Mutating a helical minibinder against a Nocardia farcinica TetR/AcrR regulator

The site on this TetR/AcrR family transcriptional regulator from Nocardia farcinica posed a mixed chemical problem. A tryptophan lay among aliphatic side chains and prolines, while a neighbouring stretch carried acidic groups, and a 70-residue minibinder had to accommodate both. All structures and outcomes described here were computed, and none was measured at the bench.

Target sequence: MCSVAAPKNSSDPARTLTLLWGLHPKPGRKGLTVATIVAAGIEVADAEGLDAVTMRRVSERLGVGAMSLYTHVPGKTDLVELMHDAVLADLYRDPGEPAAAGDWRAGLTLVAQRNWQLYQQHPWLLGLIGTRPVPGPHSIAKYEAELRPLDGLGHGDVEMDAVLTLVLTHVQGTARLAATSAAPPPAAHHTETHALGRQVGSQLFDGVQCGQIDLDIRLGVEHEPAHGHAVAGVMLVARR

Starting binder: MDDSEENEEEAELLILAIRYIERKIRAFRAAYRRLRRSGSSDEREAPAKKIADYERYWQALVELLEEVEQ

Modelled complex:
Amino acid sequence: MCSVAAPKNSSDPARTLTLLWGLHPKPGRKGLTVATIVAAGIEVADAEGLDAVTMRRVSERLGVGAMSLYTHVPGKTDLVELMHDAVLADLYRDPGEPAAAGDWRAGLTLVAQRNWQLYQQHPWLLGLIGTRPVPGPHSIAKYEAELRPLDGLGHGDVEMDAVLTLVLTHVQGTARLAATSAAPPPAAHHTETHALGRQVGSQLFDGVQCGQIDLDIRLGVEHEPAHGHAVAGVMLVARR
Amino acid sequence: MDDSEENEEEAELLILAIRYIERKIRAFRAAYRRLRRSGSSDEREAPAKKIADYERYWQALVELLEEVEQ
């Protein structure tokens, strides 16, 4: 295995960025735009799942030939990236909303709740591999808004990014587990475990219900330096 | 023809995107240093590749910013 070749020829990062930022395309006079194609893709994904999103299916929904789509969006991989960024557009009313929720704990609780709600509104987001970080304008606006509750707490940029990533990863993992539970490992967690969840207190199981995310966030920021790294200390306490 | 307000807002977001990429690069480099202290050097190839990918994104964003600011 001599090198990691460009593993996919389905998209060029520079082309995807140009599409995401919308700086170059001149609007066609046919009314077909990247925005209308993306909106149709989201409608298909919301109704039928991500596997149903194909260039043909979207062209059929729009009443145009598939060749017309390709002049605006080169392929399915680009379309999915555009759809991902587009659904983030209205996650917050303004970039200050998370920080205005209260202290950092209240802010990150709002962040966790909004991301949970986003996955409920667009379950197909849970099927995406987040290994290709192509930042679009809405994803950047989201990131900036979500990071603000951590400002002024004495952390550097990298540490703030790590804390936010922990919260977002926890929400994503919890949402994936809830969505894919044909035979869930926490099936006893369902009705009988509401009492157990409250009884054990601070337990990660109730993180499925968003309300327990407050506890994970508190532990991730309030831990002492003597716990070694913050991540390690949070994991030990939260699991107990 | 009012494109200047739209361009200014996009330029501000592009600057934030560039800062995001730079922060991610710093985060990967910090993680790489921890792996160096604790483990095999052969398993560090993936972070180096990831940094290179982010550097390509950085360059593309800078070029887009230059076009918006003309």
């Amino acid at each position: 295995m001599c090198s990691v070749a460009a593993p996919k020829n389905s998209s060029d990062p520079a082309r995807t960025l140009t599409l995401l930022w919308g700086l170059h395309p001149k609007p066609g006079r046919k009314g077909l735009t990247v925005a209308t194609i993306v909106a149709a893709g989201i409608e298909v994904a919301d109704a039928e799942g991500l596997d149903a999103v194909t260039m043909r299916r979207v062209s059929e929904r729009l009443g145009v030939g598939a060749m017309s789509l390709y002049t605006h969006v080169p392929g399915k991989t680009d379309l999915v990236e555009l759809m991902h960024d587009a659904v983030l557009a209205d996650l917050y009313r303004d970039p200050g909303e998370p920080a205005a929720a209260g202290d950092w704990r209240a802010g990150l609780t709002l962040v966790a709740q909004r991301n949970w709600q986003l996955y409920q509104q667009h379950p197909w987001l849970l099927g995406l591999i987040g290994t290709r970080p192509v930042p679009g304008p809405h994803s950047i606006a989201k990131y900036e808004a979500e990071l603000r509750p951590l400002d002024g707490l004495g952390h550097g940029d990298v540490e703030m990014d790590a804390v936010l990533t922990l919260v977002l990863t926890h929400v994503q993992g919890t949402a994936r587990l809830a969505a894919t539970s044909a035979a869930p490992p926490p099936a006893a967690h369902h009705t009988e475990t509401h009492a157990l969840g409250r009884q054990v207190g601070s337990q990660l199981f109730d993180g499925v219900q968003c309300g327990q995310i407050d506890l994970d966030i508190r532990l991730g920021v309030e831990h002492e330096p003597a716990h070694g790294h913050a991540v390690a200390g949070v994991m030990l306490v939260a699991r107990r | 023809m009012d494109d200047s307000e739209e361009n200014e807002e996009e330029a501000e977001l592009l600057i934030l995107a560039i800062r995001y990429i730079e922060r991610k690069i710093r985060a990967f480099r910090a993680a790489y240093r921890r792996l160096r202290r604790s483990g095999s050097s052969d398993e560090r190839e993936a972070p180096a590749k990831k940094i290179a990918d982010y550097e390509r994104y950085w360059q593309a964003l800078v070029e887009l910013l230059e076009e918006v600011e003309q």

In the starting model, the binder's first helix ran from target W21 past I140 and Y143 to the acidic D157 and D161. Its second helix lay against target P13, A14, L17 and W21 and the loop around V134. This design was the first lead.

Trial 1 made the mutations L13V/L14A/A60S. Both leucines, on the first helix, had rested on target W21, and A60, on the second, had met target A14. The set was predicted to weaken binding greatly, and no reliable complex emerged. Shorter side chains probably covered the tryptophan less well, although the mutations could not be judged separately.

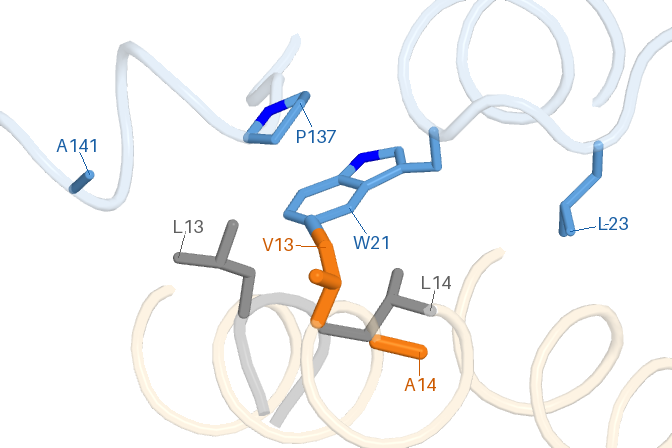
L13V and L14A near target W21, L23, P137 and A141, with old side chains gray, new ones orange and target residues blue. Only one of the repeated predictions is pictured each time, with dashes for its possible hydrogen bonds; only those that persist from model to model count as bonds in the text.

Trial 2 tested L13M/Y57F/A60L/L64S. L13 had touched target W21, Y57 target P13, L17, P133 and V134, A60 target A14, and L64 target L17 and W21. Predicted affinity after these mutations was reduced. M13 and L60 kept the same partners and F57 traded target P133 for P135, but S64 made no lasting contact, and binder L14 slipped off W21. Losing the nonpolar side chain at 64 was a plausible cause, though it was not isolated.

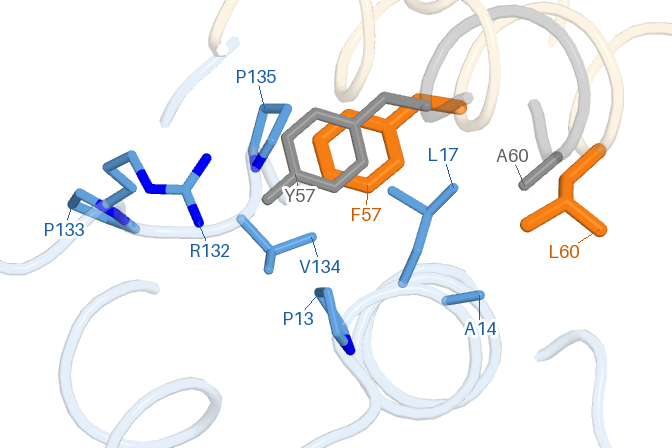
Y57F and A60L beside target P13, A14, L17 and the stretch from R132 to P135.

Trial 3 introduced D53G on the second helix, where the aspartate had no stable contact with the target. The mutation raised predicted affinity, and the variant became the current lead. G53 only grazed target R132, and binder R56 now sat near that same positive charge. These contacts did not explain the gain.

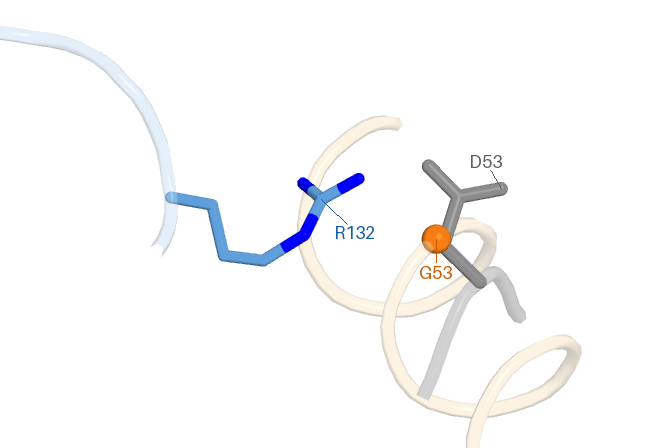
D53G beside target R132.

Trial 4 added Y20I to the lead carrying G53. The tyrosine, midway along the first helix, had lain against target P135, I140 and Y143. Owing to Y20I, the modelled complex weakened sharply. I20 kept target I140 and Y143 and reached E144, but gave up P135, while binder L64 lost target W21. A short branched side chain apparently could not fill the space of the broad ring.

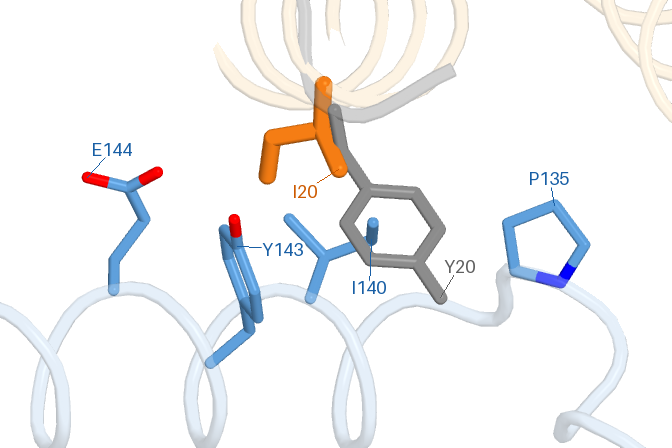
Y20I among target P135, I140, Y143 and E144.

Trial 5 combined L14E/A17S/E67S. L14 had contacted target W21, A17 had sat against target W21 and I140, and E67 had brushed target L23. Following these mutations, the binder was predicted to bind far more weakly and could not be placed with confidence. A carboxylate and a hydroxyl beside the tryptophan would likely have been costly to strip of water.

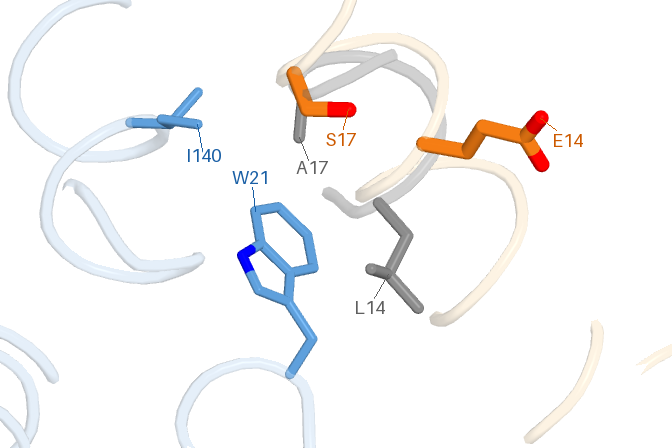
A17S and L14E near target W21 and I140.

Trial 6 made L14I alone, swapping the leucine on target W21 for its isomer. This greatly weakened predicted binding. I14 touched target L23 instead, binder A17 lost target I140, and binder R23 lost its hydrogen bond to target Y143. Hydrophobicity alone seemed insufficient here, and branching closer to the backbone may have shifted how the whole helix sat.

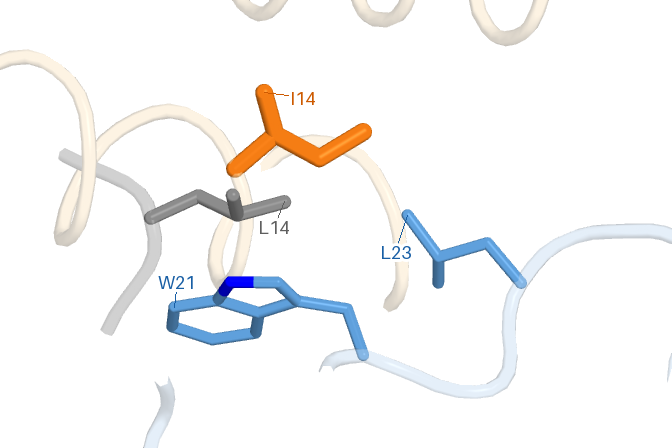
L14I with target W21 and L23.

Trial 7 tested L13Y/Y20H/K50V/Y54R. L13 had met target W21 and Y20 the patch around target I140, while on the second helix Y54 had leaned on target R132 and K50 had skimmed it. Computed affinity afterwards was much reduced, with no dependable binding geometry. A smaller, more polar ring at 20 and a positive charge near R132 were both possible causes.

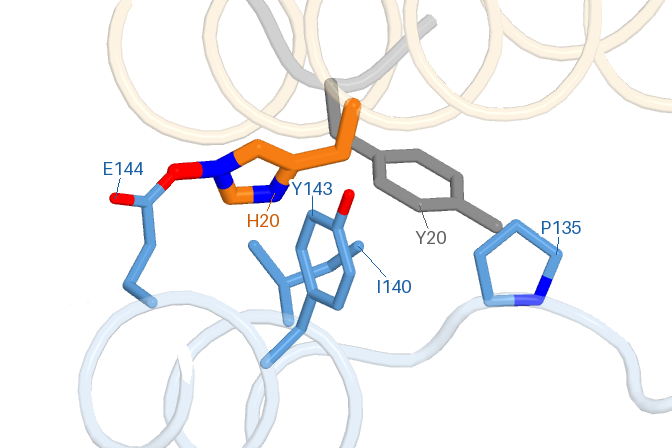
Y20H near target P135, I140, Y143 and E144.

Trial 8 introduced L61F, at a second-helix leucine that contacted target L17 in the current lead. It lowered predicted affinity. F61 reached target W21 and P135 as well as L17, but binder Y54 left target R132, and binder R23 lost its hydrogen bond to target Y143 while pairing with E144. The larger ring may have gained local packing at the cost of fit elsewhere.

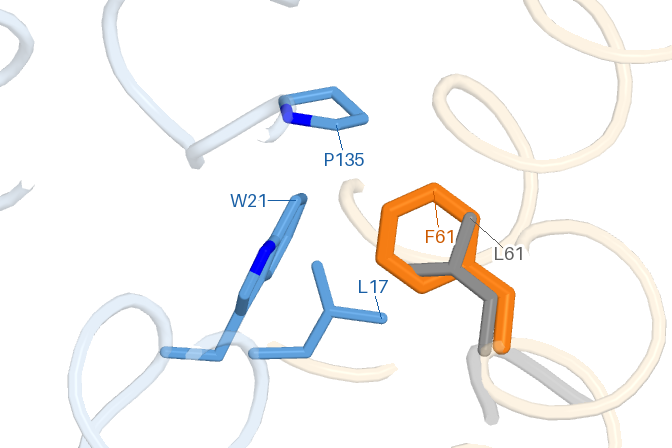
L61F among target L17, W21 and P135.

Trial 9 combined Y20N/R56L/E67D. Y20 had covered target P135, I140 and Y143, R56 had been close to target R132, and E67 had lightly touched target L23. With these mutations the complex was predicted to weaken severely, and its arrangement became uncertain. Given trial 4, loss of the tyrosine was the likeliest reason.

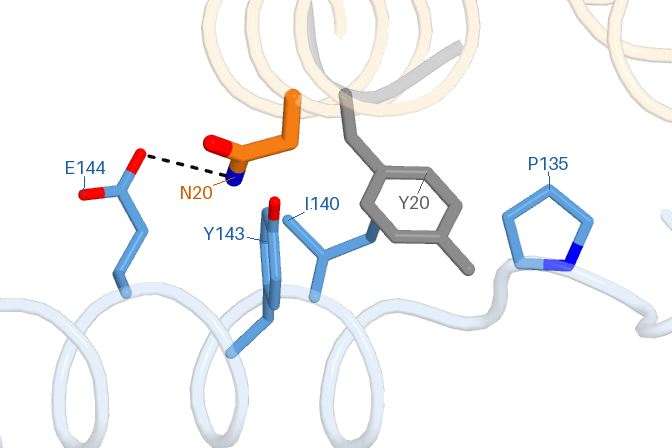
Y20N beside target P135, I140, Y143 and E144.

Trial 10 made E10F/A17R/R23Q/L61E. E10 had touched target W21, A17 target W21 and I140, and L61 target L17. R23 had formed a hydrogen bond to target Y143 and a salt bridge to D157. The resulting binder was expected to bind much more weakly, and no trustworthy placement was found. Charges at the nonpolar positions 17 and 61 probably hurt, as might the removal of the salt bridge.

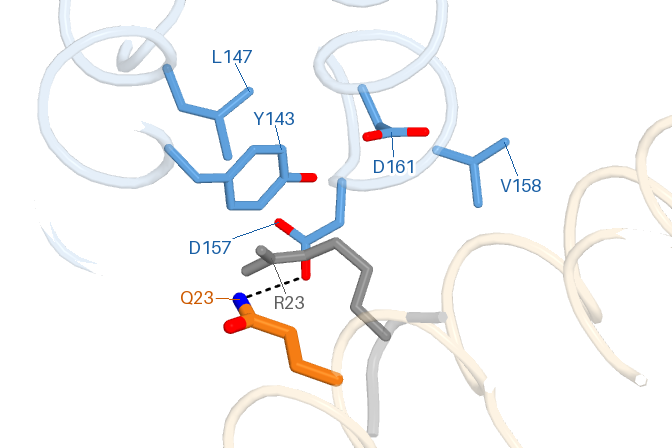
R23Q near target Y143, L147, D157, V158 and D161.

Trial 11 tested K24R/L61F/L64K. K24 had formed a salt bridge with target D161, L61 had met target L17, and L64 had nestled among target L17, T18, W21 and L23. The combination greatly weakened modelled binding and left the binder's position unresolved. L61F alone had cost less, which suggested further harm from the other mutations, most plausibly the lysine in a largely nonpolar niche.

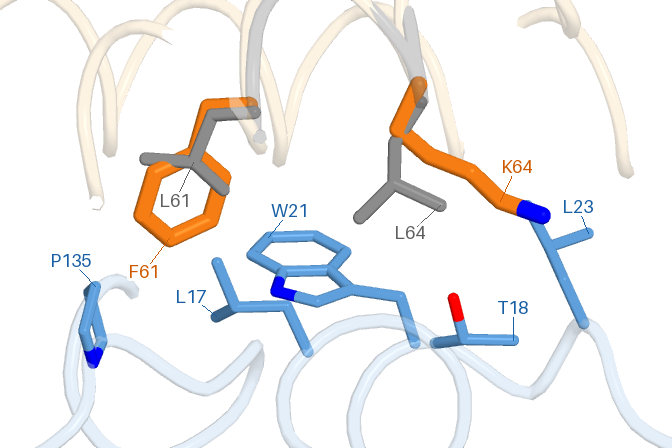
L64K and L61F laid onto the earlier design's pose, with target L17, T18, W21, L23 and P135.

Trial 12 introduced E10Q/A30I/E67R. E10 had lain on target W21, A30 had lacked a steady partner, and E67 had just reached target L23. Predicted affinity improved, and these mutations joined G53 in the current lead. Q10 stayed on W21 and hydrogen bonded to its backbone, while R67 did likewise with the backbone of L23. I30 grazed target V158, which binder R26 now also contacted. Replacing carboxylates with hydrogen bond donors probably suited this exposed backbone, though no mutation could be credited alone.

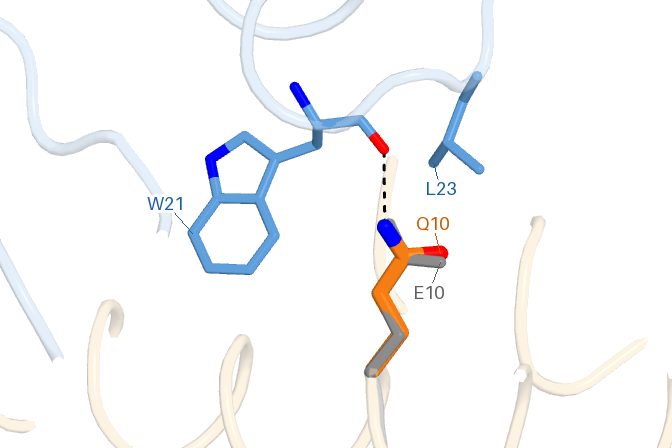
E10Q beside target W21 and L23.

Trial 13 applied L16K/A17D/L61V/R67Q to that lead. L16 had rested on target E144, A17 on target W21 and I140, and L61 on target L17, while R67 had bonded to the backbone of target L23. The set lowered predicted affinity steeply, leaving no credible bound structure. An aspartate pressed against nonpolar groups was a likely culprit, and the shorter residues at 61 and 67 may have contributed.

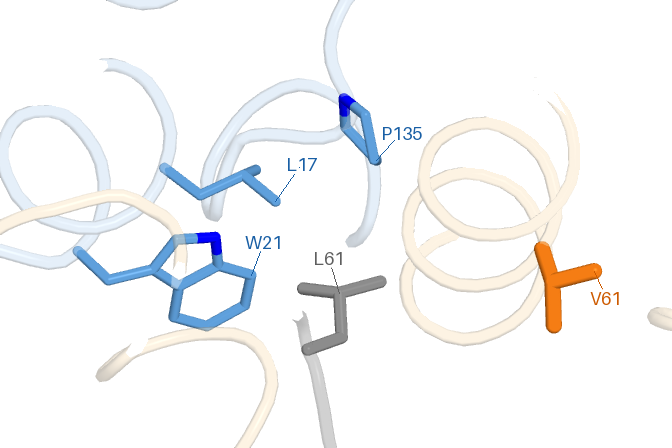
L61V laid onto the earlier design's pose, with target L17, W21 and P135.

Trial 14 combined R23I/K24Q/R56E/A60I. R23 had bonded to target Y143 and paired with D157, K24 had paired with target D161, R56 had sat near target R132, and A60 had touched target A14. Owing to these mutations, the modelled complex strengthened, and all were carried into the current lead. I23 lay against target D157, V158 and D161, and Q24 hydrogen bonded to D161. E56 met target P13, I60 spanned target P13, A14 and L17, and binder L61 regained target W21. Wider packing and relief of charge repulsion may together have outweighed the lost salt bridges.

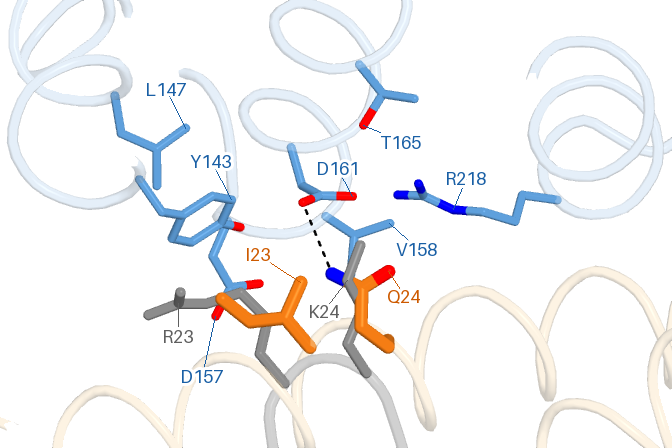
R23I and K24Q near target Y143, D157, V158, D161 and R218.

Trial 15 made L13M, where the leucine had contacted target W21 and A141. Following this mutation, the binder was predicted to bind about as strongly as before, so the current lead kept L13. M13 held both partners and added target I140. The flexible methionine seemed an adequate substitute, suggesting that the loss in trial 2 came from its other mutations.

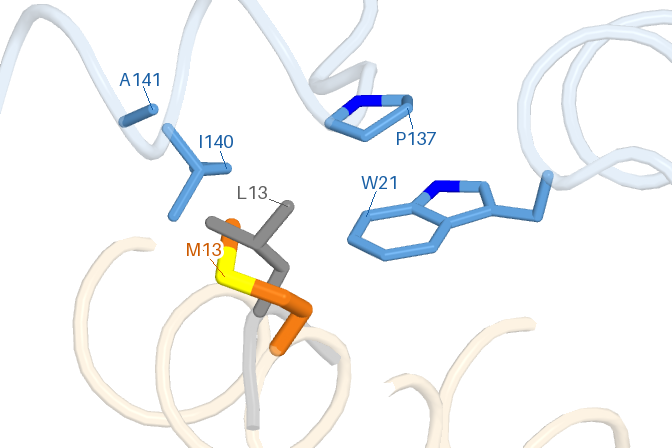
L13M among target W21, P137, I140 and A141.

The best design came from trial 14. It carried E10Q/R23I/K24Q/A30I/D53G/R56E/A60I/E67R and was predicted to bind far better than the start, with a confidently modelled interface.

Final binder: MDDSEENEEQAELLILAIRYIEIQIRAFRIAYRRLRRSGSSDEREAPAKKIAGYEEYWQILVELLERVEQ

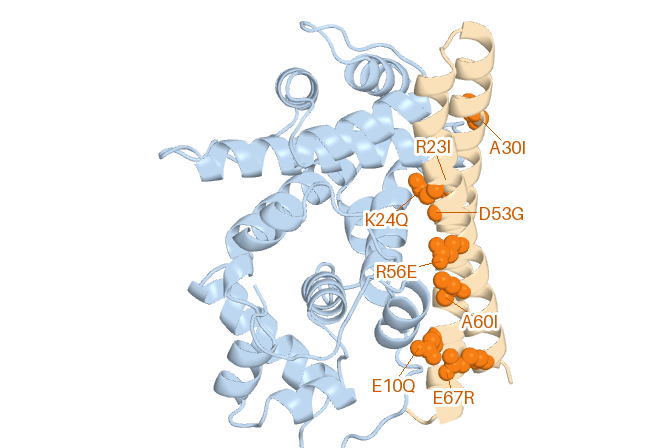
The final complex, with the target pale blue, the binder pale orange and side chains that differ from the start as orange spheres.

The predictions favored a closely fitted nonpolar core around target L17, W21 and I140, supplied by binder L13, L14, A17, Y20, L61 and L64. Single mutations supported leucine over isoleucine at 14, tyrosine over isoleucine at 20 and leucine over phenylalanine at 61, while position 13 also accepted methionine. Glycine was preferred to aspartate at 53 for unclear reasons.

Around that core, on the evidence of grouped mutations, the models favored hydrogen bond donors at binder 10 and 67 for the target backbone, isoleucine at 23 and 60, glutamine at 24 for target D161, and glutamate over arginine at 56. Binder R26 and K50 supplied salt bridges to target D157 and D214, and F28 and A31 covered target I217 and R218, though none was tested alone. The changes to avoid, by these predictions, were charged or polar residues at 14, 17, 61 and 64, loss of the tyrosine at 20, and extra bulk at 61.